Redesigning a minibinder against a cupin type-2 domain-containing protein

The target is a cupin type-2 domain-containing protein from Dikarya, possibly one domain of it: MAAPVSLPDVIASITSHWSPHLVATINNHHVKVAKIDGAFIWHAHENSDEVFYLISGKLTMEMEGGAVEVEARAEIRNVLMKPGDMFTVPKGVRHRPVAEDAVIMMIEREDTVNTGDQVDSERTRVVKDAR

Starting minibinder: GSFSASSPYIKFLLKLLKDFIPDDQRVTVIIKGNDIKIIVEDDKGEEVIYYYDNLTEEQKKEIIEYLKEKYGAEIIEEQ

This is the structural model for those sequences.
């Protein structure tokens, strides 16, 4: 029987932005926390949804409308989040979090890579096990 | 109160608009209730459309005023 994980303690231990920390698992899904600031890269997770929960700070989730591949038009939905809000980014939807000094929780499949479909990104991070 | 909390978030949103919309773009704002659509067009006719829904009255007002002041944005009310 595992002990409870203290999210405040894990969050206090985080020293880098955009560094996912694993805090729990449920079936084939991971629960992760991260400190984030600024804009991430545009990416998508083709085969899995991703839930975001805003613990603190400021966050907008920028999402492309539908499957827009045409150079003539891009549509971007801005989902404004406040602390305590939870939002699911559907699979296949290109998105990026844009934040100011935010702490988020993510719930996603265990095989999720933070940069998704972006091959060889410098923003890819190895998940730190903080259990 | 809540005034202080709203104001910092509005500043964050305005900073995002400033950072993400280039100075030389043609901007049109379409308003439908508390939702807005910001159409940004470059000199080649390429468009990026930003949707903001579920805005507070204060957020909507401040975003519109910024876009009018900065870009001379055309404002269109829809039903």
């Amino acid at each position: 029987m595992a002990a409870p994980v203290s999210l405040p303690d894990v969050i206090a231990s985080i020293t880098s932005h955009w560094s996912p920390h694993l805090v729990a698992t449920i079936n084939n899904h991971h629960v992760k926390v991260a400190k984030i600031d600024g804009a991430f890269i545009w990416h998508a997770h083709e085969n899995s949804d991703e839930v975001f929960y805003l613990i603190s700070g400021k966050l907008t989730m920028e999402m492309e409308g539908g499957a827009v591949e045409v150079e003539a038009r891009a549509e971007i939905r801005n989902v404004l989040m406040k602390p305590g809000d939870m939002f699911t980014v559907p699979k296949g939807v290109r998105h990026r979090p844009v934040a100011e000094d935010a702490v988020i929780m993510m719930i996603e499949r265990e095989d999720t890579v933070n940069t998704g479909d972006q091959v060889d990104s410098e923003r890819t991070r190895v998940v730190k096990d903080a259990r | 109160g809540s005034f202080s909390a709203s104001s910092p978030y509005i500043k964050f949103l305005l900073k995002l608009l400033k950072d993400f919309i280039p100075d030389d773009q043609r901007v049109t704002v379409i308003i439908k209730g508390n939702d807005i659509k910001i159409i940004v067009e470059d000199d080649k006719g390429e468009e990026v459309i930003y949707y903001y829904d579920n805005l507070t009255e204060e957020q909507k007002k401040e975003i519109i005023e910024y876009l009018k002041e900065k870009y001379g944005a055309e404002i269109i009310e829809e039903q």

All structures and binding effects described here were computed, and none was measured.

1. P8G/F12L changed the first helix of the starting binder, our initial reference. Pro8 had grazed target Lys58, while Phe12 lay against target Lys58, Leu59, Thr60, Ala99 and Glu100. With both replacements, the reference was predicted to remain the better binder. Gly8 brushed target Glu100, Leu12 packed only against target Val98, and the pose shifted, perhaps because leucine could not fill the ring's place.

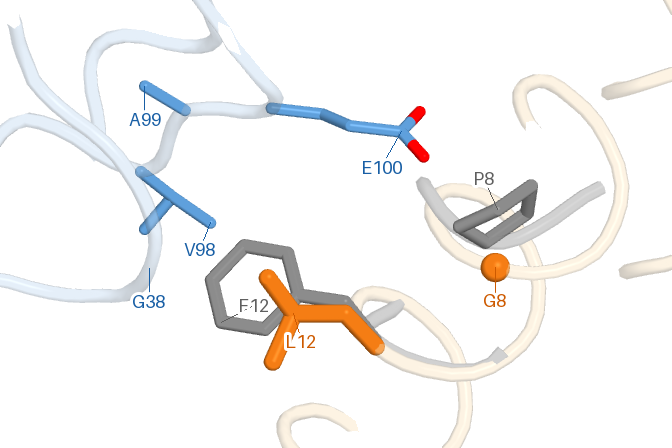
F12L and P8G near target Val98, Ala99 and Glu100, with the old binder laid onto the new pose, old side chains gray, new ones orange and target residues blue. Here and below, any dashes link polar atoms that lie close in one sampled model; the text goes by what most predictions agree on, which may be fewer bonds.

2. F12I replaced that same broadly packed ring on its own. With isoleucine included, the binder was expected to fall far short of the reference. No reliable pose emerged. A β-branched side chain probably could not reproduce the flat aromatic surface.

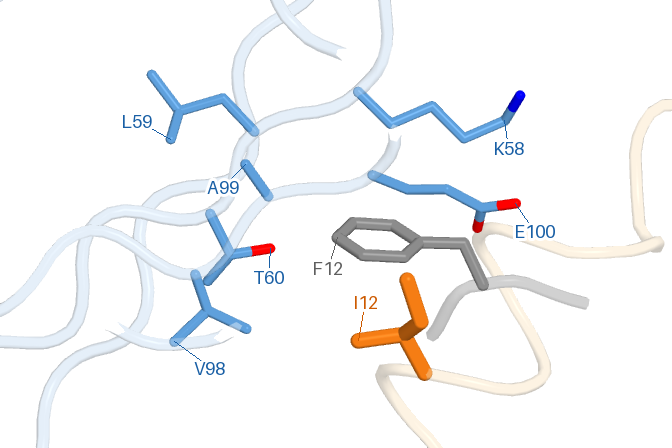
F12I with target Lys58, Thr60 and Glu100.

3. L13V/Y51W altered helical Leu13, which touched target Leu80, and Tyr51 in the binder's third strand, which packed on target Glu75 and made backbone hydrogen bonds to target Ile76 and Asn78. The modelled hold on the target loosened. Val13 still reached Leu80, and Trp51 kept the backbone bonds but leaned on target Arg77 instead. Neither replacement could be blamed individually.

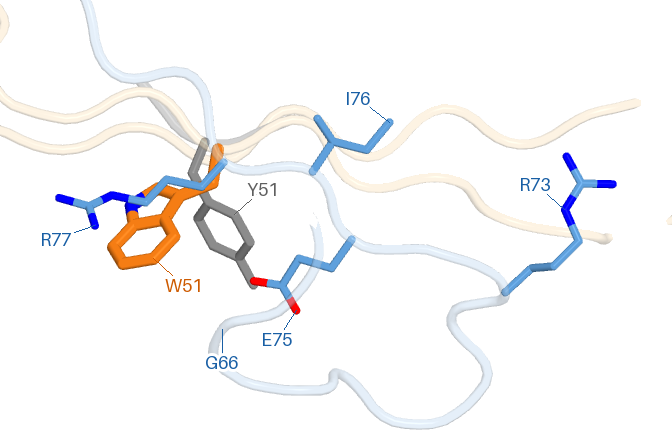
Y51W with target Glu75, Ile76 and Arg77.

4. F12Y/Y51H added a hydroxyl to the ring beside target Thr60 and shrank the ring on target Glu75. The predicted verdict was a worse binder. Tyr12 hydrogen-bonded to target Thr60 and Val98 but stopped packing on target Leu59 and Ala99, while His51 hydrogen-bonded to Glu75. The new polar bonds may not have repaid the lost packing.

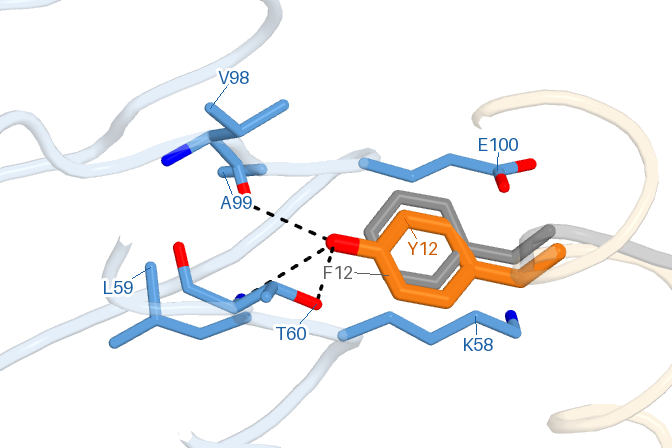
F12Y with target Lys58, Thr60, Val98 and Glu100.

5. F12L/L16S reduced both Phe12, in its patch around target Leu59, and Leu16, which rested on target Val98. The reference came out ahead in the prediction. Leu12 again settled on Val98, and Ser16 only skimmed target Arg96. The binder shifted and gained hydrogen bonds elsewhere, which apparently did not compensate for the thinner hydrophobic face.

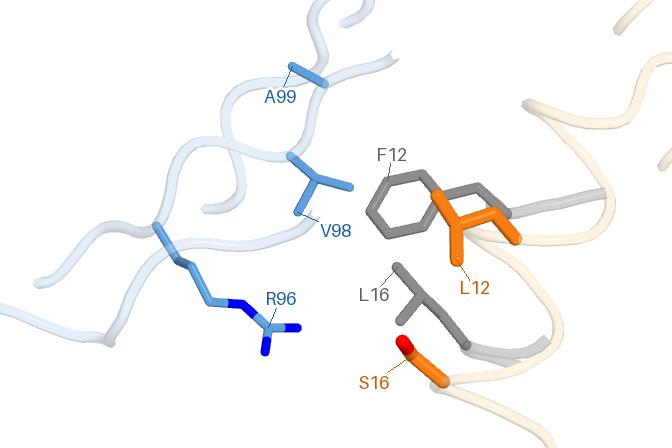
F12L and L16S near target Arg96, Val98 and Ala99, with the old binder laid onto the new pose.

6. I49V trimmed a strand residue that packed on target Arg73 and Glu75 and paired through its backbone with target Ala74 and Ile76. With valine there, the binder was expected to underperform the reference. All those contacts survived, so they did not explain the loss, although valine offers slightly less surface to bury.

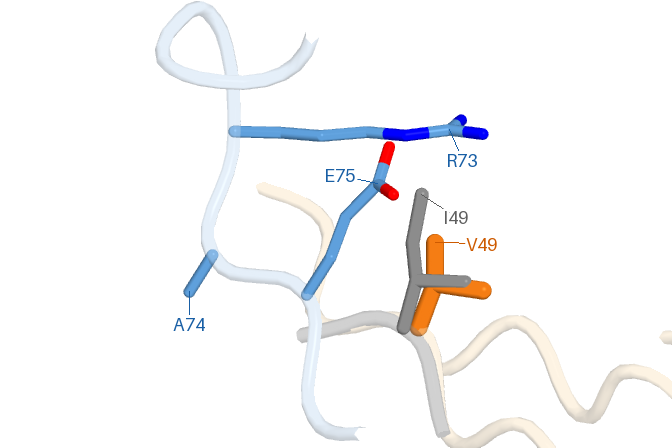
I49V with target Arg73, Ala74 and Glu75.

7. L13W enlarged the helix residue lying on target Leu80. With tryptophan present, the predicted grip weakened. Trp13 touched both Leu80 and target Lys82, but binder Phe12 lost target Thr60. The bulky indole may have nudged the helix off its best seating.

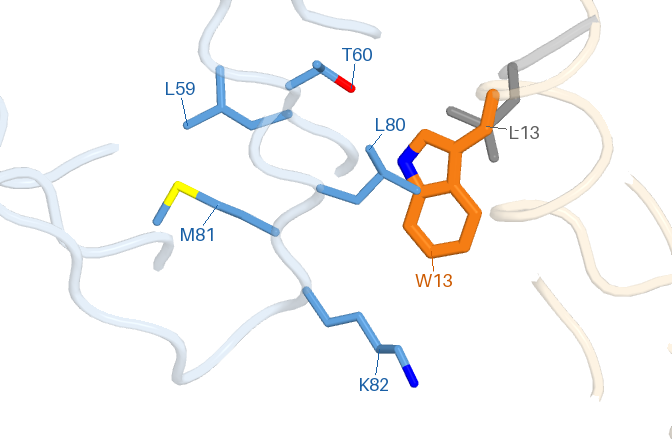
L13W with target Leu80, Met81 and Lys82.

8. F12S/D53P replaced the ring against target Leu59 and Ala99, along with the loop aspartate that formed a salt bridge to target Arg77. The calculation marked this as a far worse binder. It gave no trustworthy pose. Losing either the packing or the charge pair could have contributed, as could proline's constraint on the loop.

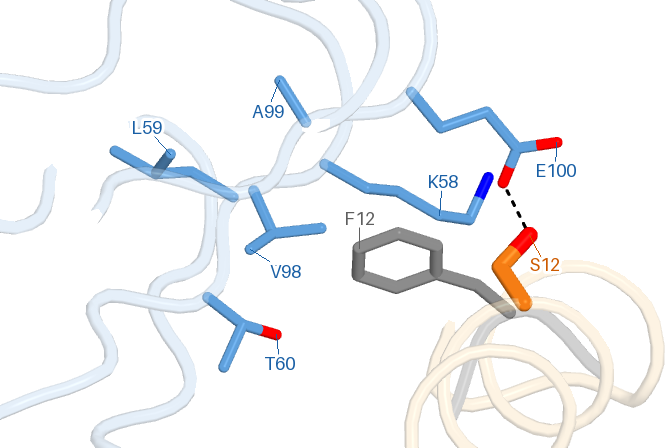
F12S with target Leu59, Thr60 and Ala99.

9. A5E changed a residue early in the helix that had no steady contact with the target. This design was predicted to outperform the reference, and it became the new one. Glu5 made no steady contact either, though binder Tyr9 now packed on target Met81. The effect may have been indirect, since the contacts offered little explanation.

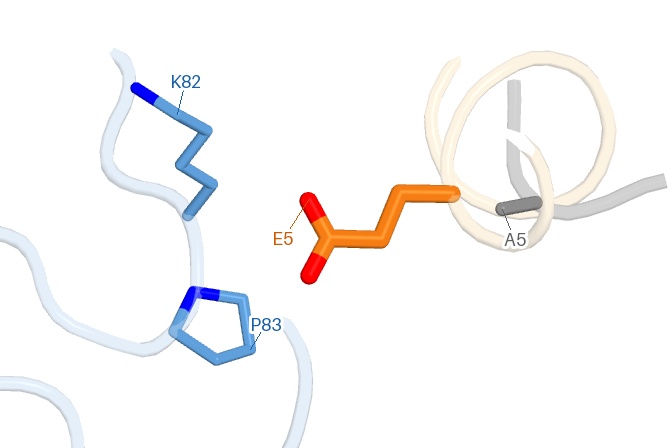
A5E with target Lys82 and Pro83.

10. Y52L replaced the strand tyrosine that spanned target Asn78 and Leu80. As long as leucine was included, the binder trailed the reference in the prediction. Leu52 reached only Asn78, and binder Tyr9 lost its packing on target Leu80 and Met81. The ring at 52 probably helped strand and helix close around Leu80 together.

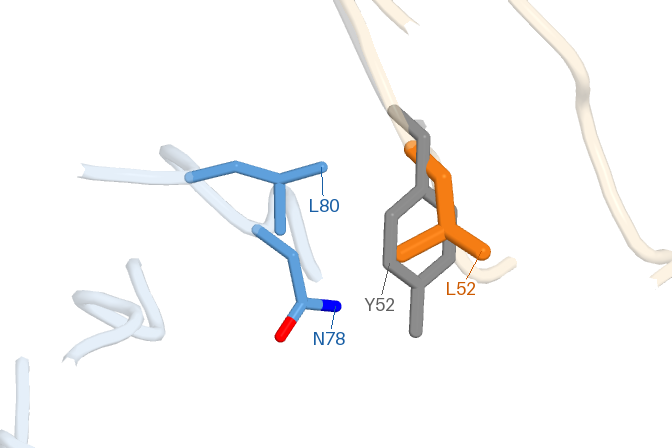
Y52L with target Asn78 and Leu80.

11. E5W/F20K changed Glu5, which had no stable partner, and Phe20, which by then packed on target Glu62 and Val98. The modelled hold tightened, and this design became the reference. Trp5 also found no stable partner, whereas Lys20 formed a salt bridge with Glu62. A positive charge plausibly suited that acidic neighbour better than a ring, but neither replacement was tested alone.

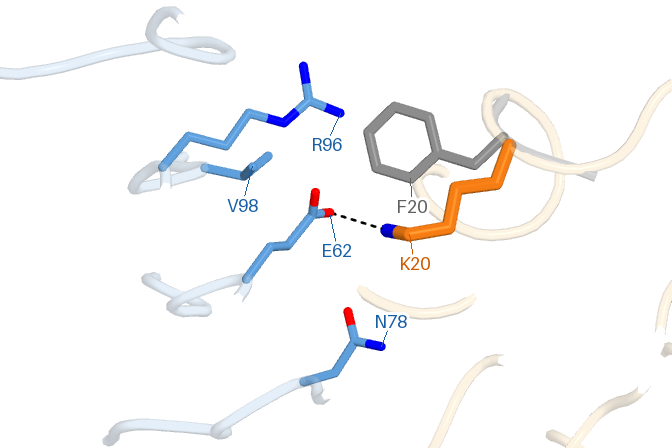
F20K with target Glu62, Arg96 and Val98.

12. L16E put a charge in place of the leucine on target Val98. The computed result was a poorer binder. Glu16 kept that contact and hydrogen-bonded to target Thr60, but binder Phe12 lost Thr60, and binder Tyr9 lost its contacts with target Leu59 and Leu80. A partly buried carboxylate probably unsettled the neighbouring packing.

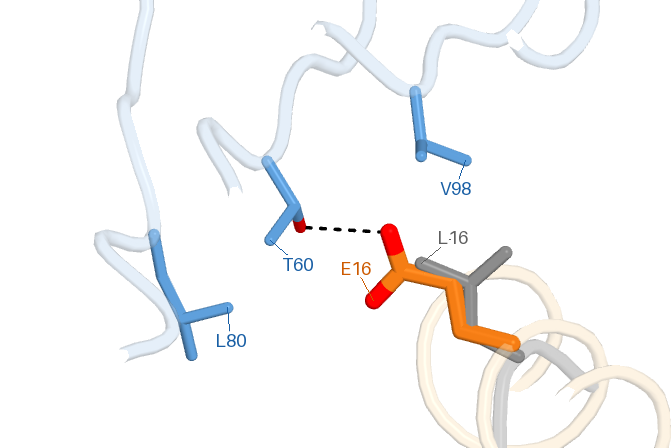
L16E with target Thr60, Leu80 and Val98.

13. Y9N/V48K replaced helical Tyr9, which packed on target Lys58 and Leu80 and hydrogen-bonded to the backbone of target Leu59 and Met81, and strand residue Val48, which lay on target Ala74. The reference was predicted to be much the better binder. Asn9 and Lys48 scarcely touched the target, and binder Phe12 lost target Thr60. Asparagine was presumably too short to stand in for tyrosine, though Lys48 may have added to the loss.

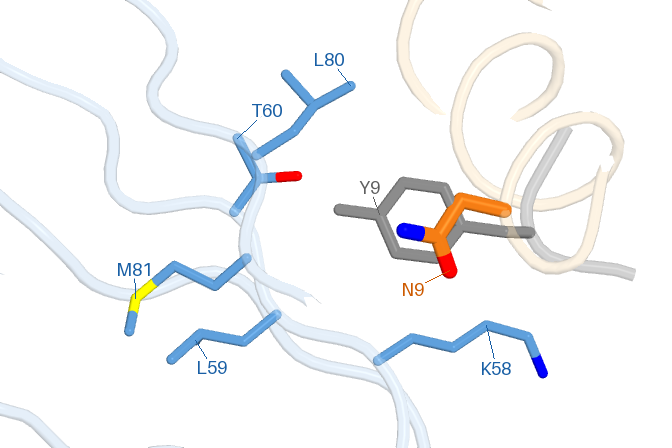
Y9N with target Lys58, Leu59, Leu80 and Met81.

14. L13M/Y52W changed two residues touching target Leu80, of which Tyr52 also touched target Asn78. With both included, the binder was expected to lag behind the reference. Each kept its partners, but binder Tyr51 lost a hydrogen bond to Asn78 and binder Lys20 came close to the like charge of target Arg96. The larger ring may have disturbed the fit.

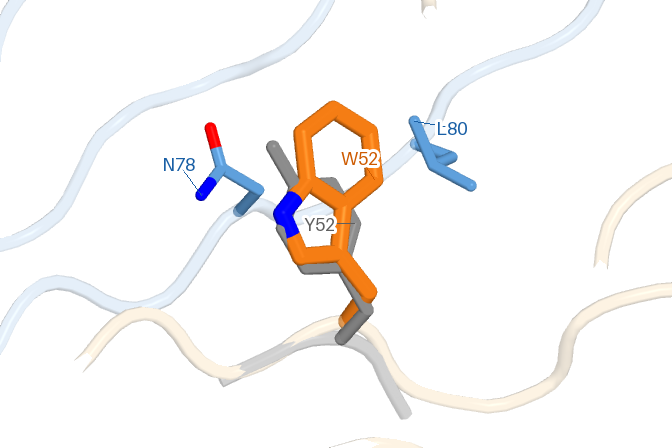
Y52W with target Asn78 and Leu80.

15. E47P replaced a strand residue that made only glancing contact with target Ala72, Arg73 and Ala74. The predicted hold stayed about the same, and the reference was kept. Pro47 packed on Ala72 and made a backbone hydrogen bond with Arg73. This end of the strand seemed to tolerate proline without profiting from it.

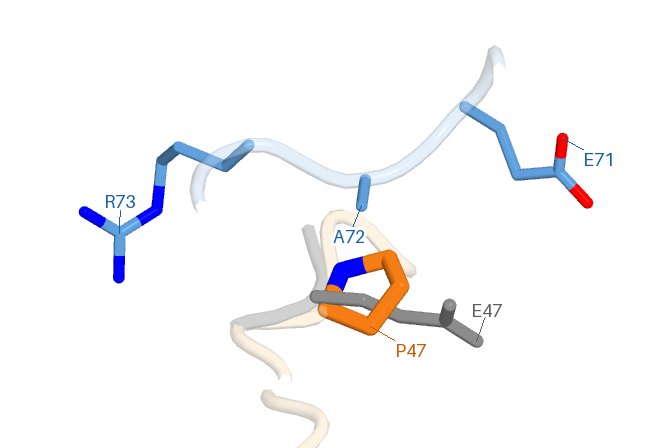
E47P with target Glu71, Ala72 and Arg73.

16. P8A replaced the helix proline that lightly touched target Lys58. The prediction was a neutral change, so the reference stood. Ala8 made the same faint contact, suggesting that this position carried little of the interface.

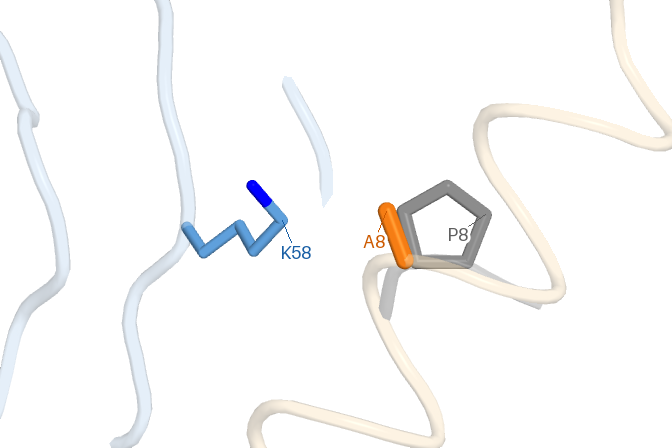
P8A with target Lys58.

17. Y9N/E47P changed the tyrosine between target Lys58 and Leu80 and the glutamate skirting target Ala72 to Ala74. The reference was predicted to win by a wide margin. Pro47 made the same contacts as in design 15, while Asn9 merely brushed Lys58 and lost both hydrogen bonds to the target backbone. Since E47P alone had been neutral, Y9N was the likely cause.

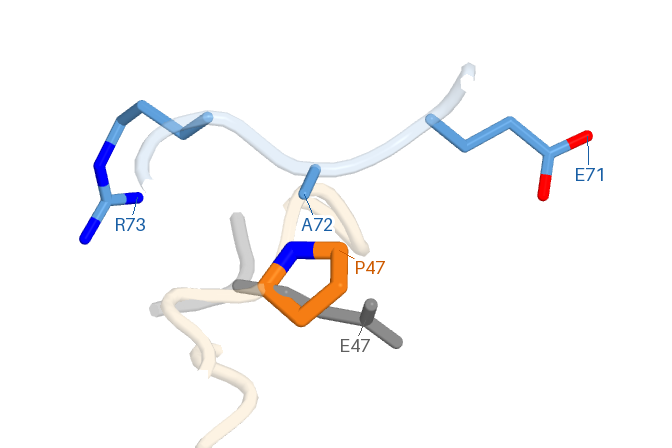
E47P with target Glu71, Ala72 and Arg73.

18. L13M/Y51R replaced Leu13, on target Leu80, and Tyr51, which now hydrogen-bonded to target Glu75 and packed on both it and target Arg77. The design was expected to track the reference closely and was not carried forward. Met13 stayed on Leu80. Arg51 formed a salt bridge with Glu75 but sat near the positive Arg77, so attraction and repulsion may have cancelled. Binder Tyr9 also traded several contacts for others. That methionine was tolerated here pointed to Trp52 as the likelier burden in design 14.

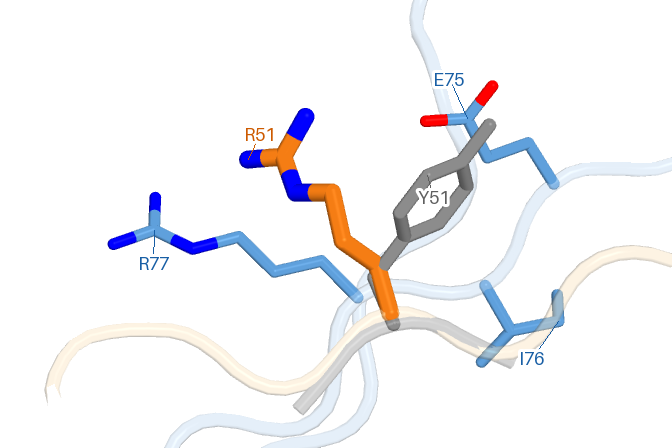
Y51R with target Glu75, Ile76 and Arg77.

19. Y52L again replaced the ring across target Asn78 and Leu80, this time in the binder carrying Trp5 and Lys20. The modelled hold loosened sharply. Leu52 kept only Asn78, binder Tyr9 again lost Leu80, and binder Lys20 approached target Arg96. That unfavourable pairing of charges may have compounded the loss of packing.

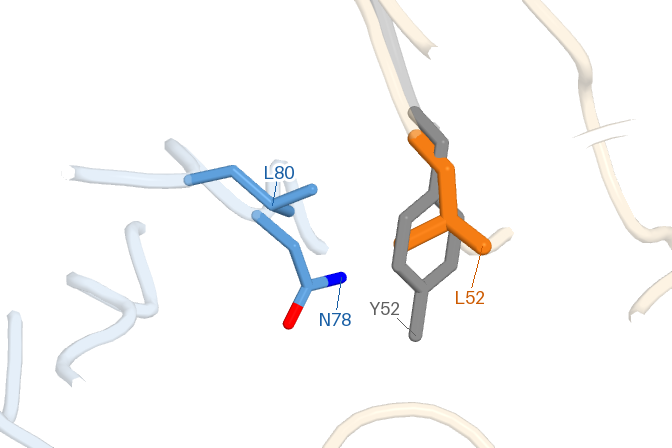
Y52L with target Asn78 and Leu80.

The best overall was design 11, which differed from the start by A5W/F20K. It had a confidently modelled interface and was predicted to bind far better than the starting binder.

Final sequence: GSFSWSSPYIKFLLKLLKDKIPDDQRVTVIIKGNDIKIIVEDDKGEEVIYYYDNLTEEQKKEIIEYLKEKYGAEIIEEQ

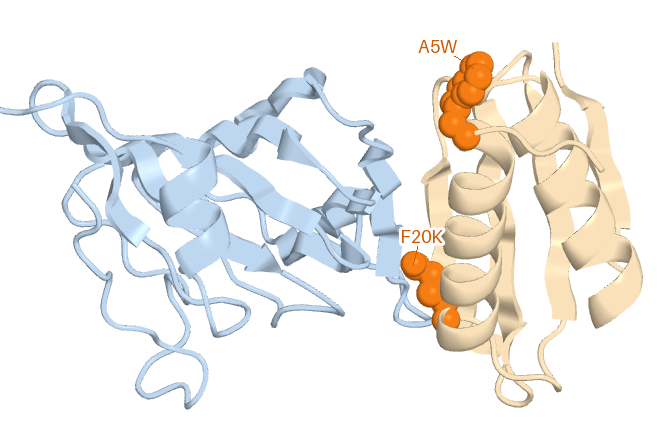
The final complex, with the target pale blue, the binder pale orange and side chains that differ from the start as orange spheres.

For this target, the predictions favored a helix and a strand working together. On the binder's helix, they favored Tyr9, long enough to pack on target Lys58 and Leu80 while hydrogen-bonding to the backbone, and Phe12, a nonpolar ring against target Lys58 to Thr60, Ala99 and Glu100. Medium-sized hydrophobic residues suited position 13, on target Leu80, and position 16, on target Val98. Lys20 opposite target Glu62 belonged to the best design, though its contribution was never separated from that of Trp5.

On the binder's strand, the predictions favored backbone pairing with target Ala74, Ile76 and Asn78, with isoleucine at 49, Val48 and Tyr50 packing alongside, and tyrosine or possibly arginine at 51 facing target Glu75. They also favored Tyr52 across target Asn78 and Leu80, and the best design retained the salt bridge from binder Asp53 to target Arg77. Binder positions 8 and 47 had some latitude. The predictions argued against shrinking the aromatic residues at 9, 12 and 52, placing tryptophan against target Leu80, or putting an acid at 16, even where a new hydrogen bond appeared.